The target is 2-amino-4-hydroxy-6-hydroxymethyldihydropteridine diphosphokinase from Chloroflexota.

Target sequence: MATIYISLGSNQGDLLYNLQRAKEVLQHRQWVVLDVCSPIYVSEPWGKINQPWFLNQVCRAQTELSPRALIRFFRAIEYDMGRRHDEEERWGPRIIDIDLLDYDGRVEKDHIVEVPHPRLHERRFVLVPLNDIAPDWRHPVLGKTAAELLAACPDTSKVHPL

Starting binder sequence: MKLKEKLTKREIDQIKLDTLISLMMGDIDLEKPEEEIIEEILEFFGKLDKEKAEKHYELLQEFAKEAIEEIREEIKKQ

Predicted structure:
Amino acid sequence: MATIYISLGSNQGDLLYNLQRAKEVLQHRQWVVLDVCSPIYVSEPWGKINQPWFLNQVCRAQTELSPRALIRFFRAIEYDMGRRHDEEERWGPRIIDIDLLDYDGRVEKDHIVEVPHPRLHERRFVLVPLNDIAPDWRHPVLGKTAAELLAACPDTSKVHPL
Amino acid sequence: MKLKEKLTKREIDQIKLDTLISLMMGDIDLEKPEEEIIEEILEFFGKLDKEKAEKHYELLQEFAKEAIEEIREEIKKQ
Repeated sequence: MATIYISLGSNQGDLLYNLQRAKEVLQHRQWVVLDVCSPIYVSEPWGKINQPWFLNQVCRAQTELSPRALIRFFRAIEYDMGRRHDEEERWGPRIIDIDLLDYDGRVEKDHIVEVPHPRLHERRFVLVPLNDIAPDWRHPVLGKTAAELLAACPDTSKVHPL
Repeated sequence: MKLKEKLTKREIDQIKLDTLISLMMGDIDLEKPEEEIIEEILEFFGKLDKEKAEKHYELLQEFAKEAIEEIREEIKKQ
């Protein structure tokens, strides 16, 4: 049983529905059990380009899946949710992003797995919701807490509660 | 085409999800012939839910073909 942190993001379609659906599917067969989720946050488009705003959320969960199995499970959910549900035609665009932020404090990198997430400390849309549920979570490489990482984050994007 | 009309859309969507899970989590070599990949998907699916694997065998074969094509197309875009 490992404690993990998961980042959820959506900027296409029914954003609230997409976040809710992803959390339901994540708990499929109890492979992942969510124990706390942050409030949902509205995040400014990165780089101030003409892009839709994001809804973002971070959850803490428990799992018996390995990091590799977990990443592949996330990709399956992302592909499934991006399908065109009306017909058996081609797949639609990706409407949900599911990222593994931390896996029980491990430091691992291969062609599939990278934990802790390599850019979490650079992203306010991750650090703000993470700080909400786990301000004292400590980055296993940088040695800083979520609160300290947020305070030092170079990302100036606006992130505010929905 | 057996008993397809007895499944709800929700049940079909769940079977499609479990098929994708079987392909992705099974760590299957996509360079193999399609028929071998389908057999591995069905074997993995059988570990998830033996009853559904046996009851909906033909439908699972069709969904496995679709999943293989989809993932191959996704890789090709990269």

Every structure and outcome here comes from comparing computed models, and none from measurement.

Q: The binder's G26, in helix 1, makes no steady contact with the target. Is G26A predicted to favour or disfavour binding?

A: It strongly disfavours predicted binding, and the starting design remains the parent. The mutant cannot be placed reliably on the target. Contacts do not explain this, though the end of the helix may need a backbone shape that glycine adopts easily.

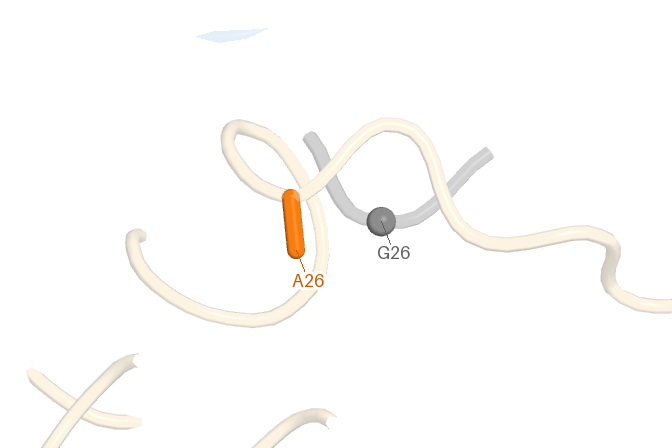
G26A, with no target residue near enough to draw; close-ups show old side chains in gray, new ones in orange and target residues in blue. Here and below, any dashes link polar atoms that lie close in one sampled model; the text goes by what most predictions agree on, which may be fewer bonds.

Q: The binder's H56, in helix 3, also lacks a steady target contact. Would H56N be expected to mature affinity?

A: No, predicted affinity erodes sharply, and the parent stays. No dependable binding arrangement emerges. Histidine might support the binder's own fold, but the interface offers no explanation.

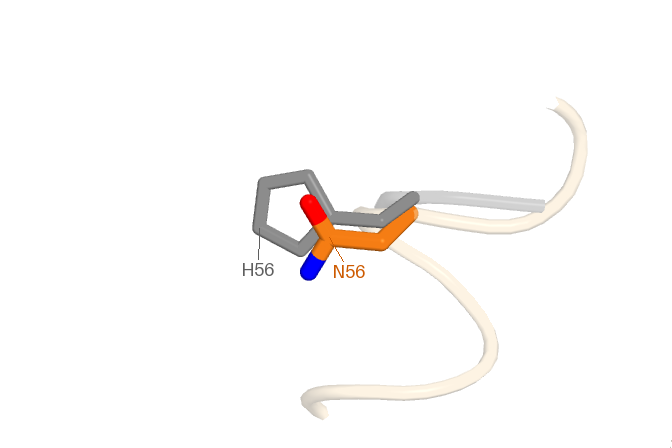
H56N laid onto the parent's pose, with no target residue near enough to draw.

Q: In helix 1, the binder's M25 nestles against target W31, L65, R72 and F73, while its E74, in helix 3, leans on target Y79. Do M25V and E74L together tend to improve or spoil modelled binding?

A: They spoil it badly in the model and are dropped. The mutant's placement is uncertain. Short, branched valine may not reach where methionine does, but either change could be responsible.

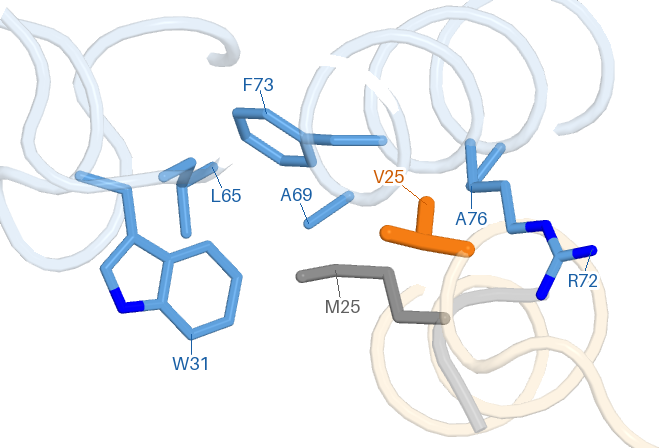
M25V laid onto the parent's pose, beside target W31, L65, A69, R72, F73 and A76.

Q: The binder's loop residue D27 forms salt bridges with target R68 and R72. Is D27G a predicted improvement over the parent?

A: No, it is a large step backward, so aspartate stays. The model finds no convincing complex, probably because glycine removes the charge pairing and loosens the loop.

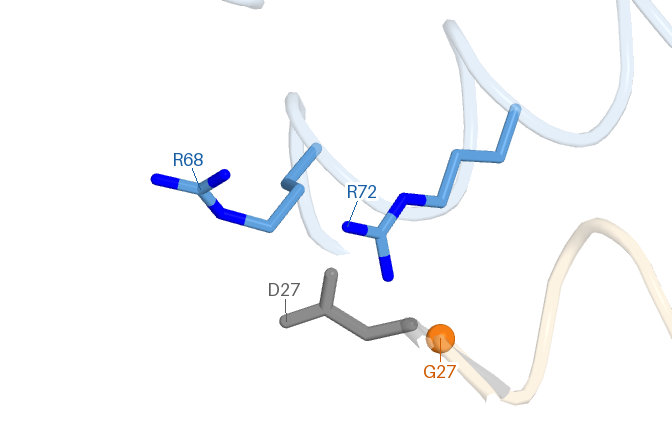
D27G near target R68 and R72.

Q: The binder's M24, in helix 1, lies against target R72, A76 and Y79; its E66, in helix 3, has no steady contact. Do M24F and E66K favour or disfavour predicted binding?

A: They strongly favour it in the model, and this mutant becomes the parent. The binder shifts, and F24 rests against target R75, A76 and Y79, with a backbone hydrogen bond to R72. Binder Q14 and L17 gain packing against target H28, while binder E70 and E74 lose theirs against target W91 and Y79, respectively. K66 has no steady contact. An aromatic ring plausibly fills this surface better, though the pair shares the credit.

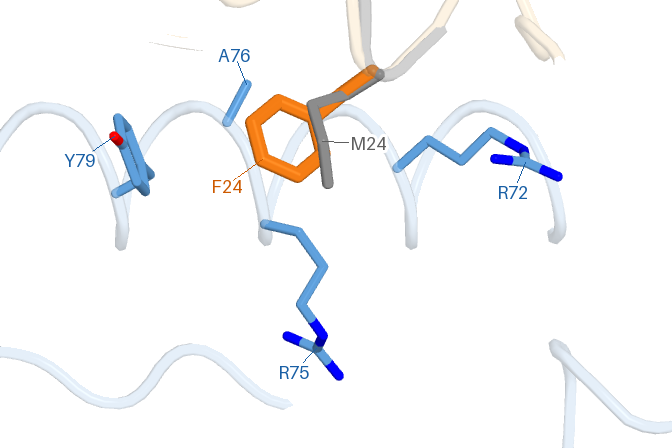
M24F among target R72, R75, A76 and Y79.

Q: The binder's L20, in helix 1, now touches target Y79 and D80. Would L20F be expected to mature affinity?

A: No, predicted affinity falls, and the parent is kept. F20 adds contact with target A76, but binder Q14 stops packing against target H28, and binder R10 nears the like-charged target R21. The ring may be too bulky here.

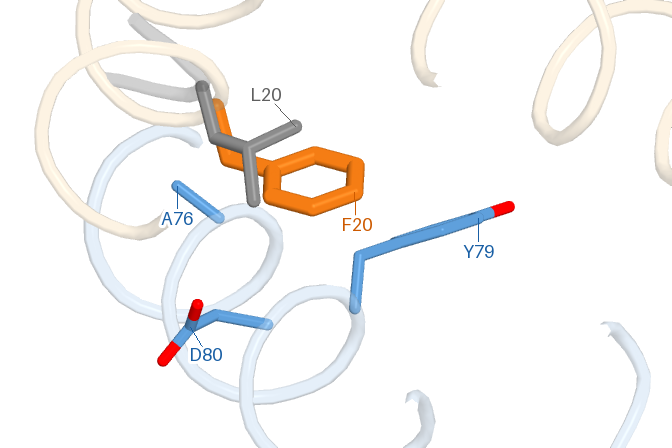
L20F beside target A76, Y79 and D80.

Q: The binder's K16, in helix 1, grazes target D80, and its loop residue D49 grazes target R29. Do K16I and D49E tend to improve or spoil modelled binding?

A: They spoil it severely in the model, and neither is kept. No reliable arrangement is found. Such faint contacts hardly explain the loss, and the two changes cannot be separated.

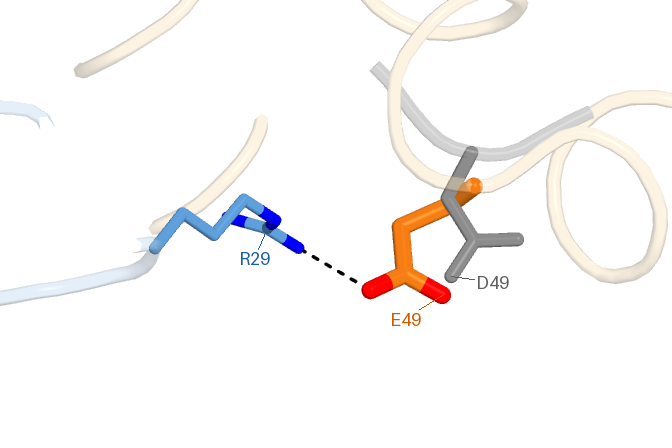
D49E near target R29.

Q: The binder's Y57, in helix 3, holds no steady contact with the target. Is Y57K a predicted improvement over the parent?

A: No, it is about on par and is not carried forward. The binder shifts, and its K52 leaves the like-charged target R29. K57 makes no steady contact either, which may be why the change matters little.

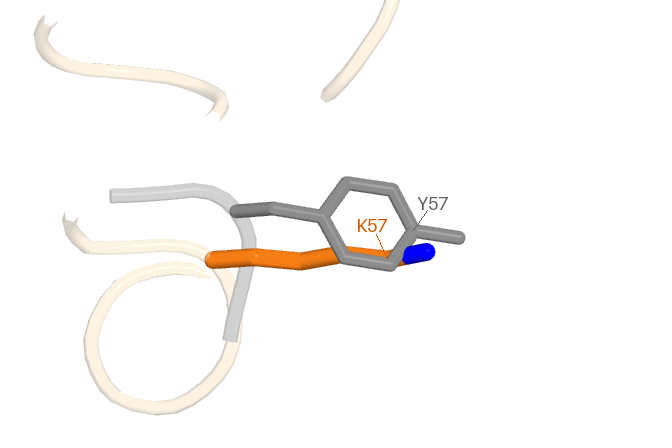
Y57K, with no target residue close enough to show.

Q: The binder's L17, in helix 1, sits against target V25, H28 and D80. Is L17V predicted to favour or disfavour binding?

A: It heavily disfavours predicted binding, so leucine stays. The mutant finds no trustworthy placement. Valine is also nonpolar, but is probably too short to span this patch, and it suits helices less well.

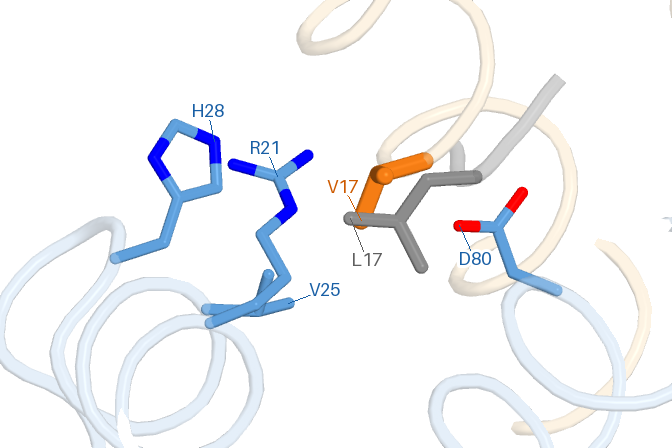
L17V with target R21, V25, H28 and D80.

Q: Take the same leucine, against target V25, H28 and D80. Would L17H be expected to mature affinity?

A: No, predicted affinity drops steeply, and the parent stands. The binder shifts, and H17 hydrogen-bonds to target D80 but loses V25 and H28. Binder Q14 also stops packing against H28. Together with valine, this suggests that the site needs both leucine's reach and its nonpolar shape.

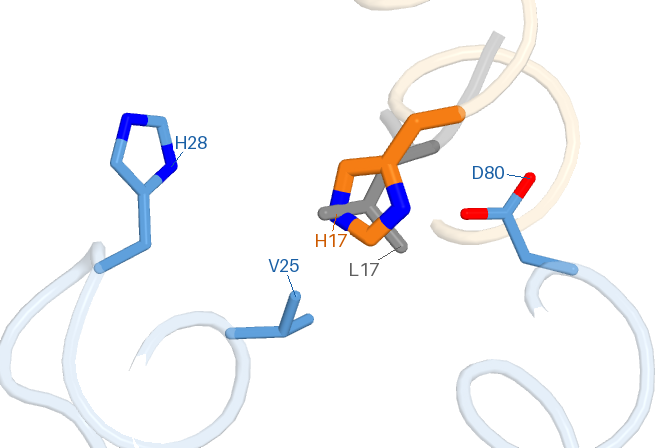
L17H beside target V25, H28 and D80.

Q: The binder's L20 touches target Y79 and D80, and its M25 now meets target W31, L65, A69, R72 and F73. Do L20E and M25F tend to improve or spoil modelled binding?

A: They greatly spoil it in the model and are discarded. The complex is left uncertain. Glutamate could repel target D80, and a rigid ring could crowd methionine's site; this mutant cannot tell us which matters.

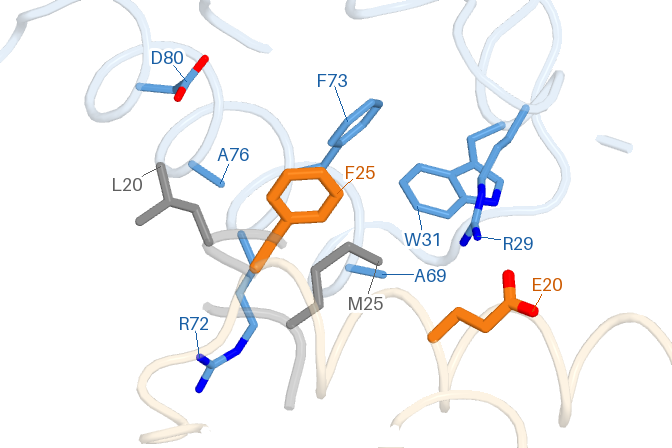
M25F and L20E with target R29, W31, A69, R72, F73, A76 and D80.

Q: The binder's F24 lies against target R75, A76 and Y79, and its E70, in helix 3, now hydrogen-bonds to Y79. Is F24M with E70S a predicted improvement over the parent?

A: No, it is a major step backward, and the parent remains. The binder shifts. M24 keeps the backbone hydrogen bond to target R72 but packs against R72 in place of R75, while S70 trades the Y79 bond for contact with target W91. This fits a preference for the ring at 24, although E70S confounds the comparison.

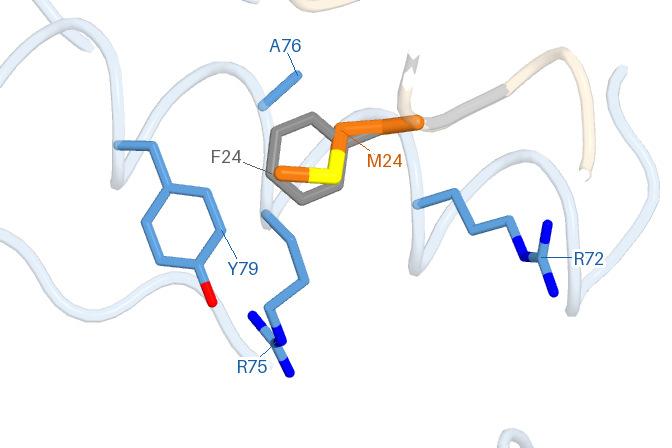
F24M among target R72, R75, A76 and Y79.

Q: The binder's K16 brushes target D80, and its K52, in helix 3, lies near the like-charged target R29. Do K16G and K52R favour or disfavour predicted binding?

A: They disfavour it in the model and are not kept. G16 only skims target D80 and R83, R52 has no steady contact, and binder L20 and E70 now touch target W91. Glycine may destabilise the helix, but its effect is not isolated.

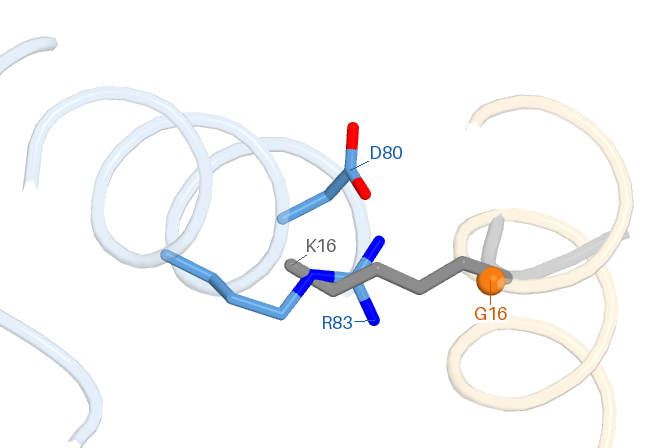
K16G near target D80 and R83.

Q: The binder's I21, in helix 1, presses against target W31 and F73. Would I21Q be expected to mature affinity?

A: No, predicted affinity erodes badly, so isoleucine stays. No credible complex emerges. Burying a polar amide against these aromatic rings probably costs hydrogen bonds to water without replacing them.

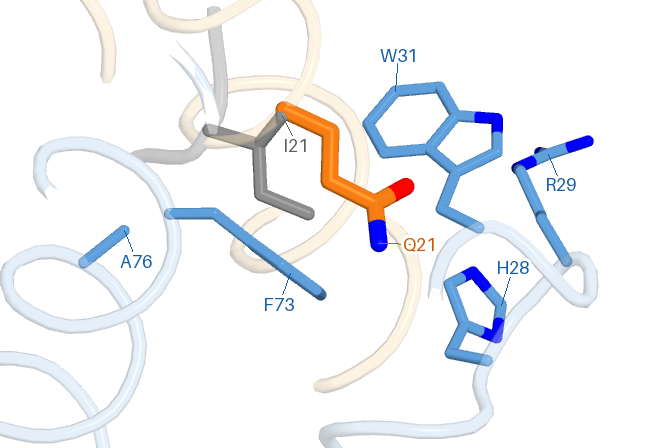
I21Q with target H28, R29, W31, F73 and A76.

Q: Return to the binder's M25, against target W31, L65, A69, R72 and F73. Does M25A alone tend to improve or spoil modelled binding?

A: It spoils it severely in the model, and methionine is retained. The placement is again unreliable. Alanine probably leaves this largely nonpolar site unfilled. The paired valine and phenylalanine mutants are also consistent with a need for a long, flexible chain.

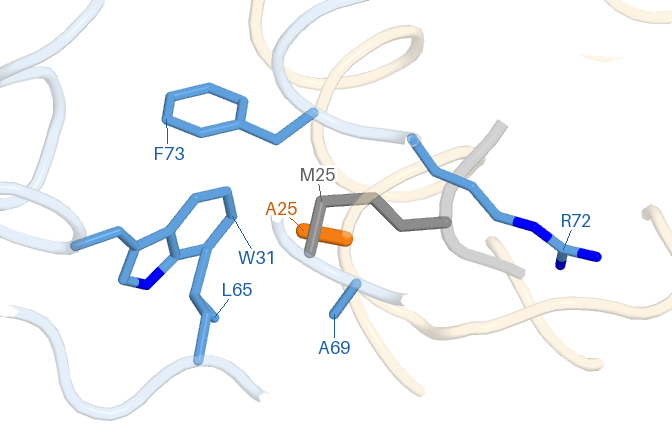
M25A facing target W31, L65, A69, R72 and F73.

Q: Consider the binder's L20 again, beside target Y79 and D80. Is L20A a predicted improvement over the parent?

A: Yes, it is an improvement and becomes the parent. A20 keeps Y79 but no longer packs against D80, and binder A67 now reaches Y79 too. Binder Q14 loses its packing against target H28, as it did with L20F, so that contact seems not to decide the outcome. A small residue may let the helices settle around Y79, consistent with the poorer mutants carrying phenylalanine or glutamate.

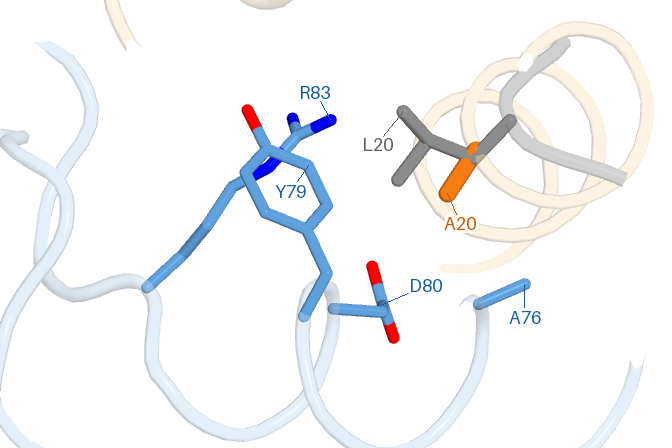
L20A with target A76, Y79, D80 and R83.

Q: The binder's L60, in helix 3, has no steady target contact. Is L60I predicted to favour or disfavour binding?

A: It favours predicted binding and is kept. I60 makes no steady contact either, so the interface does not explain the gain; packing within the binder may be involved.

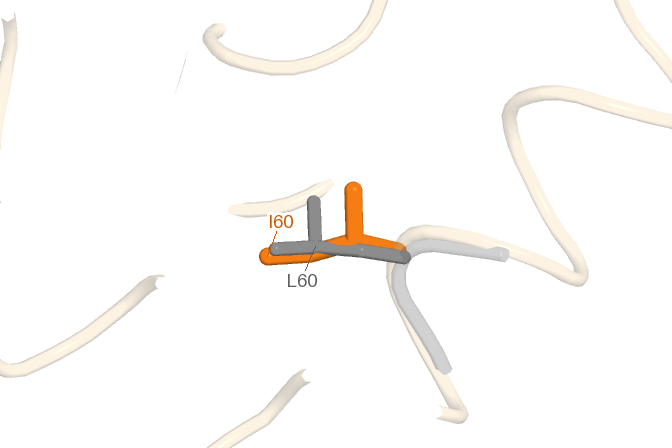
L60I, with no target residue near enough to draw.

The best design carries L20A, M24F, L60I and E66K. It is predicted to bind far better than the start, with a confidently modelled interface.

Final binder sequence: MKLKEKLTKREIDQIKLDTAISLFMGDIDLEKPEEEIIEEILEFFGKLDKEKAEKHYELIQEFAKKAIEEIREEIKKQ

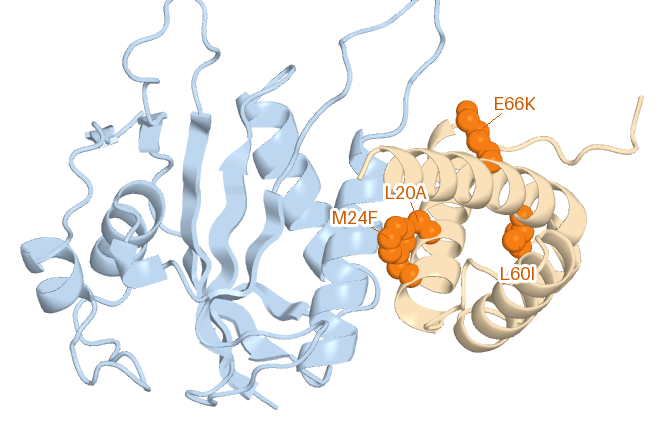
The final complex, with the target pale blue, the binder pale orange and side chains that differ from the start as orange spheres.

For this target, the predictions favour a nonpolar face on binder helix 1: leucine at 17 against target V25, H28 and D80, isoleucine at 21 against W31 and F73, and methionine at 25 against W31, A69, R72 and F73. They favour small alanine at 20 beside target Y79 and probably phenylalanine at 24, which was only changed alongside other positions.

Around this face, they favour acidic binder D27 pairing with target R72. The final model also has binder D18 engaging target H28 and R29, binder L48 meeting target R29 and W31, and binder A67, E70 and I71 around target Y79, though none of these four-sided supports was changed alone. The predictions argue against shortening binder positions 17 or 25, polar residues at 17 or 21, and extra bulk at 20. They also favour keeping binder G26 and H56 and using isoleucine at 60, although none of these steadily touches the target.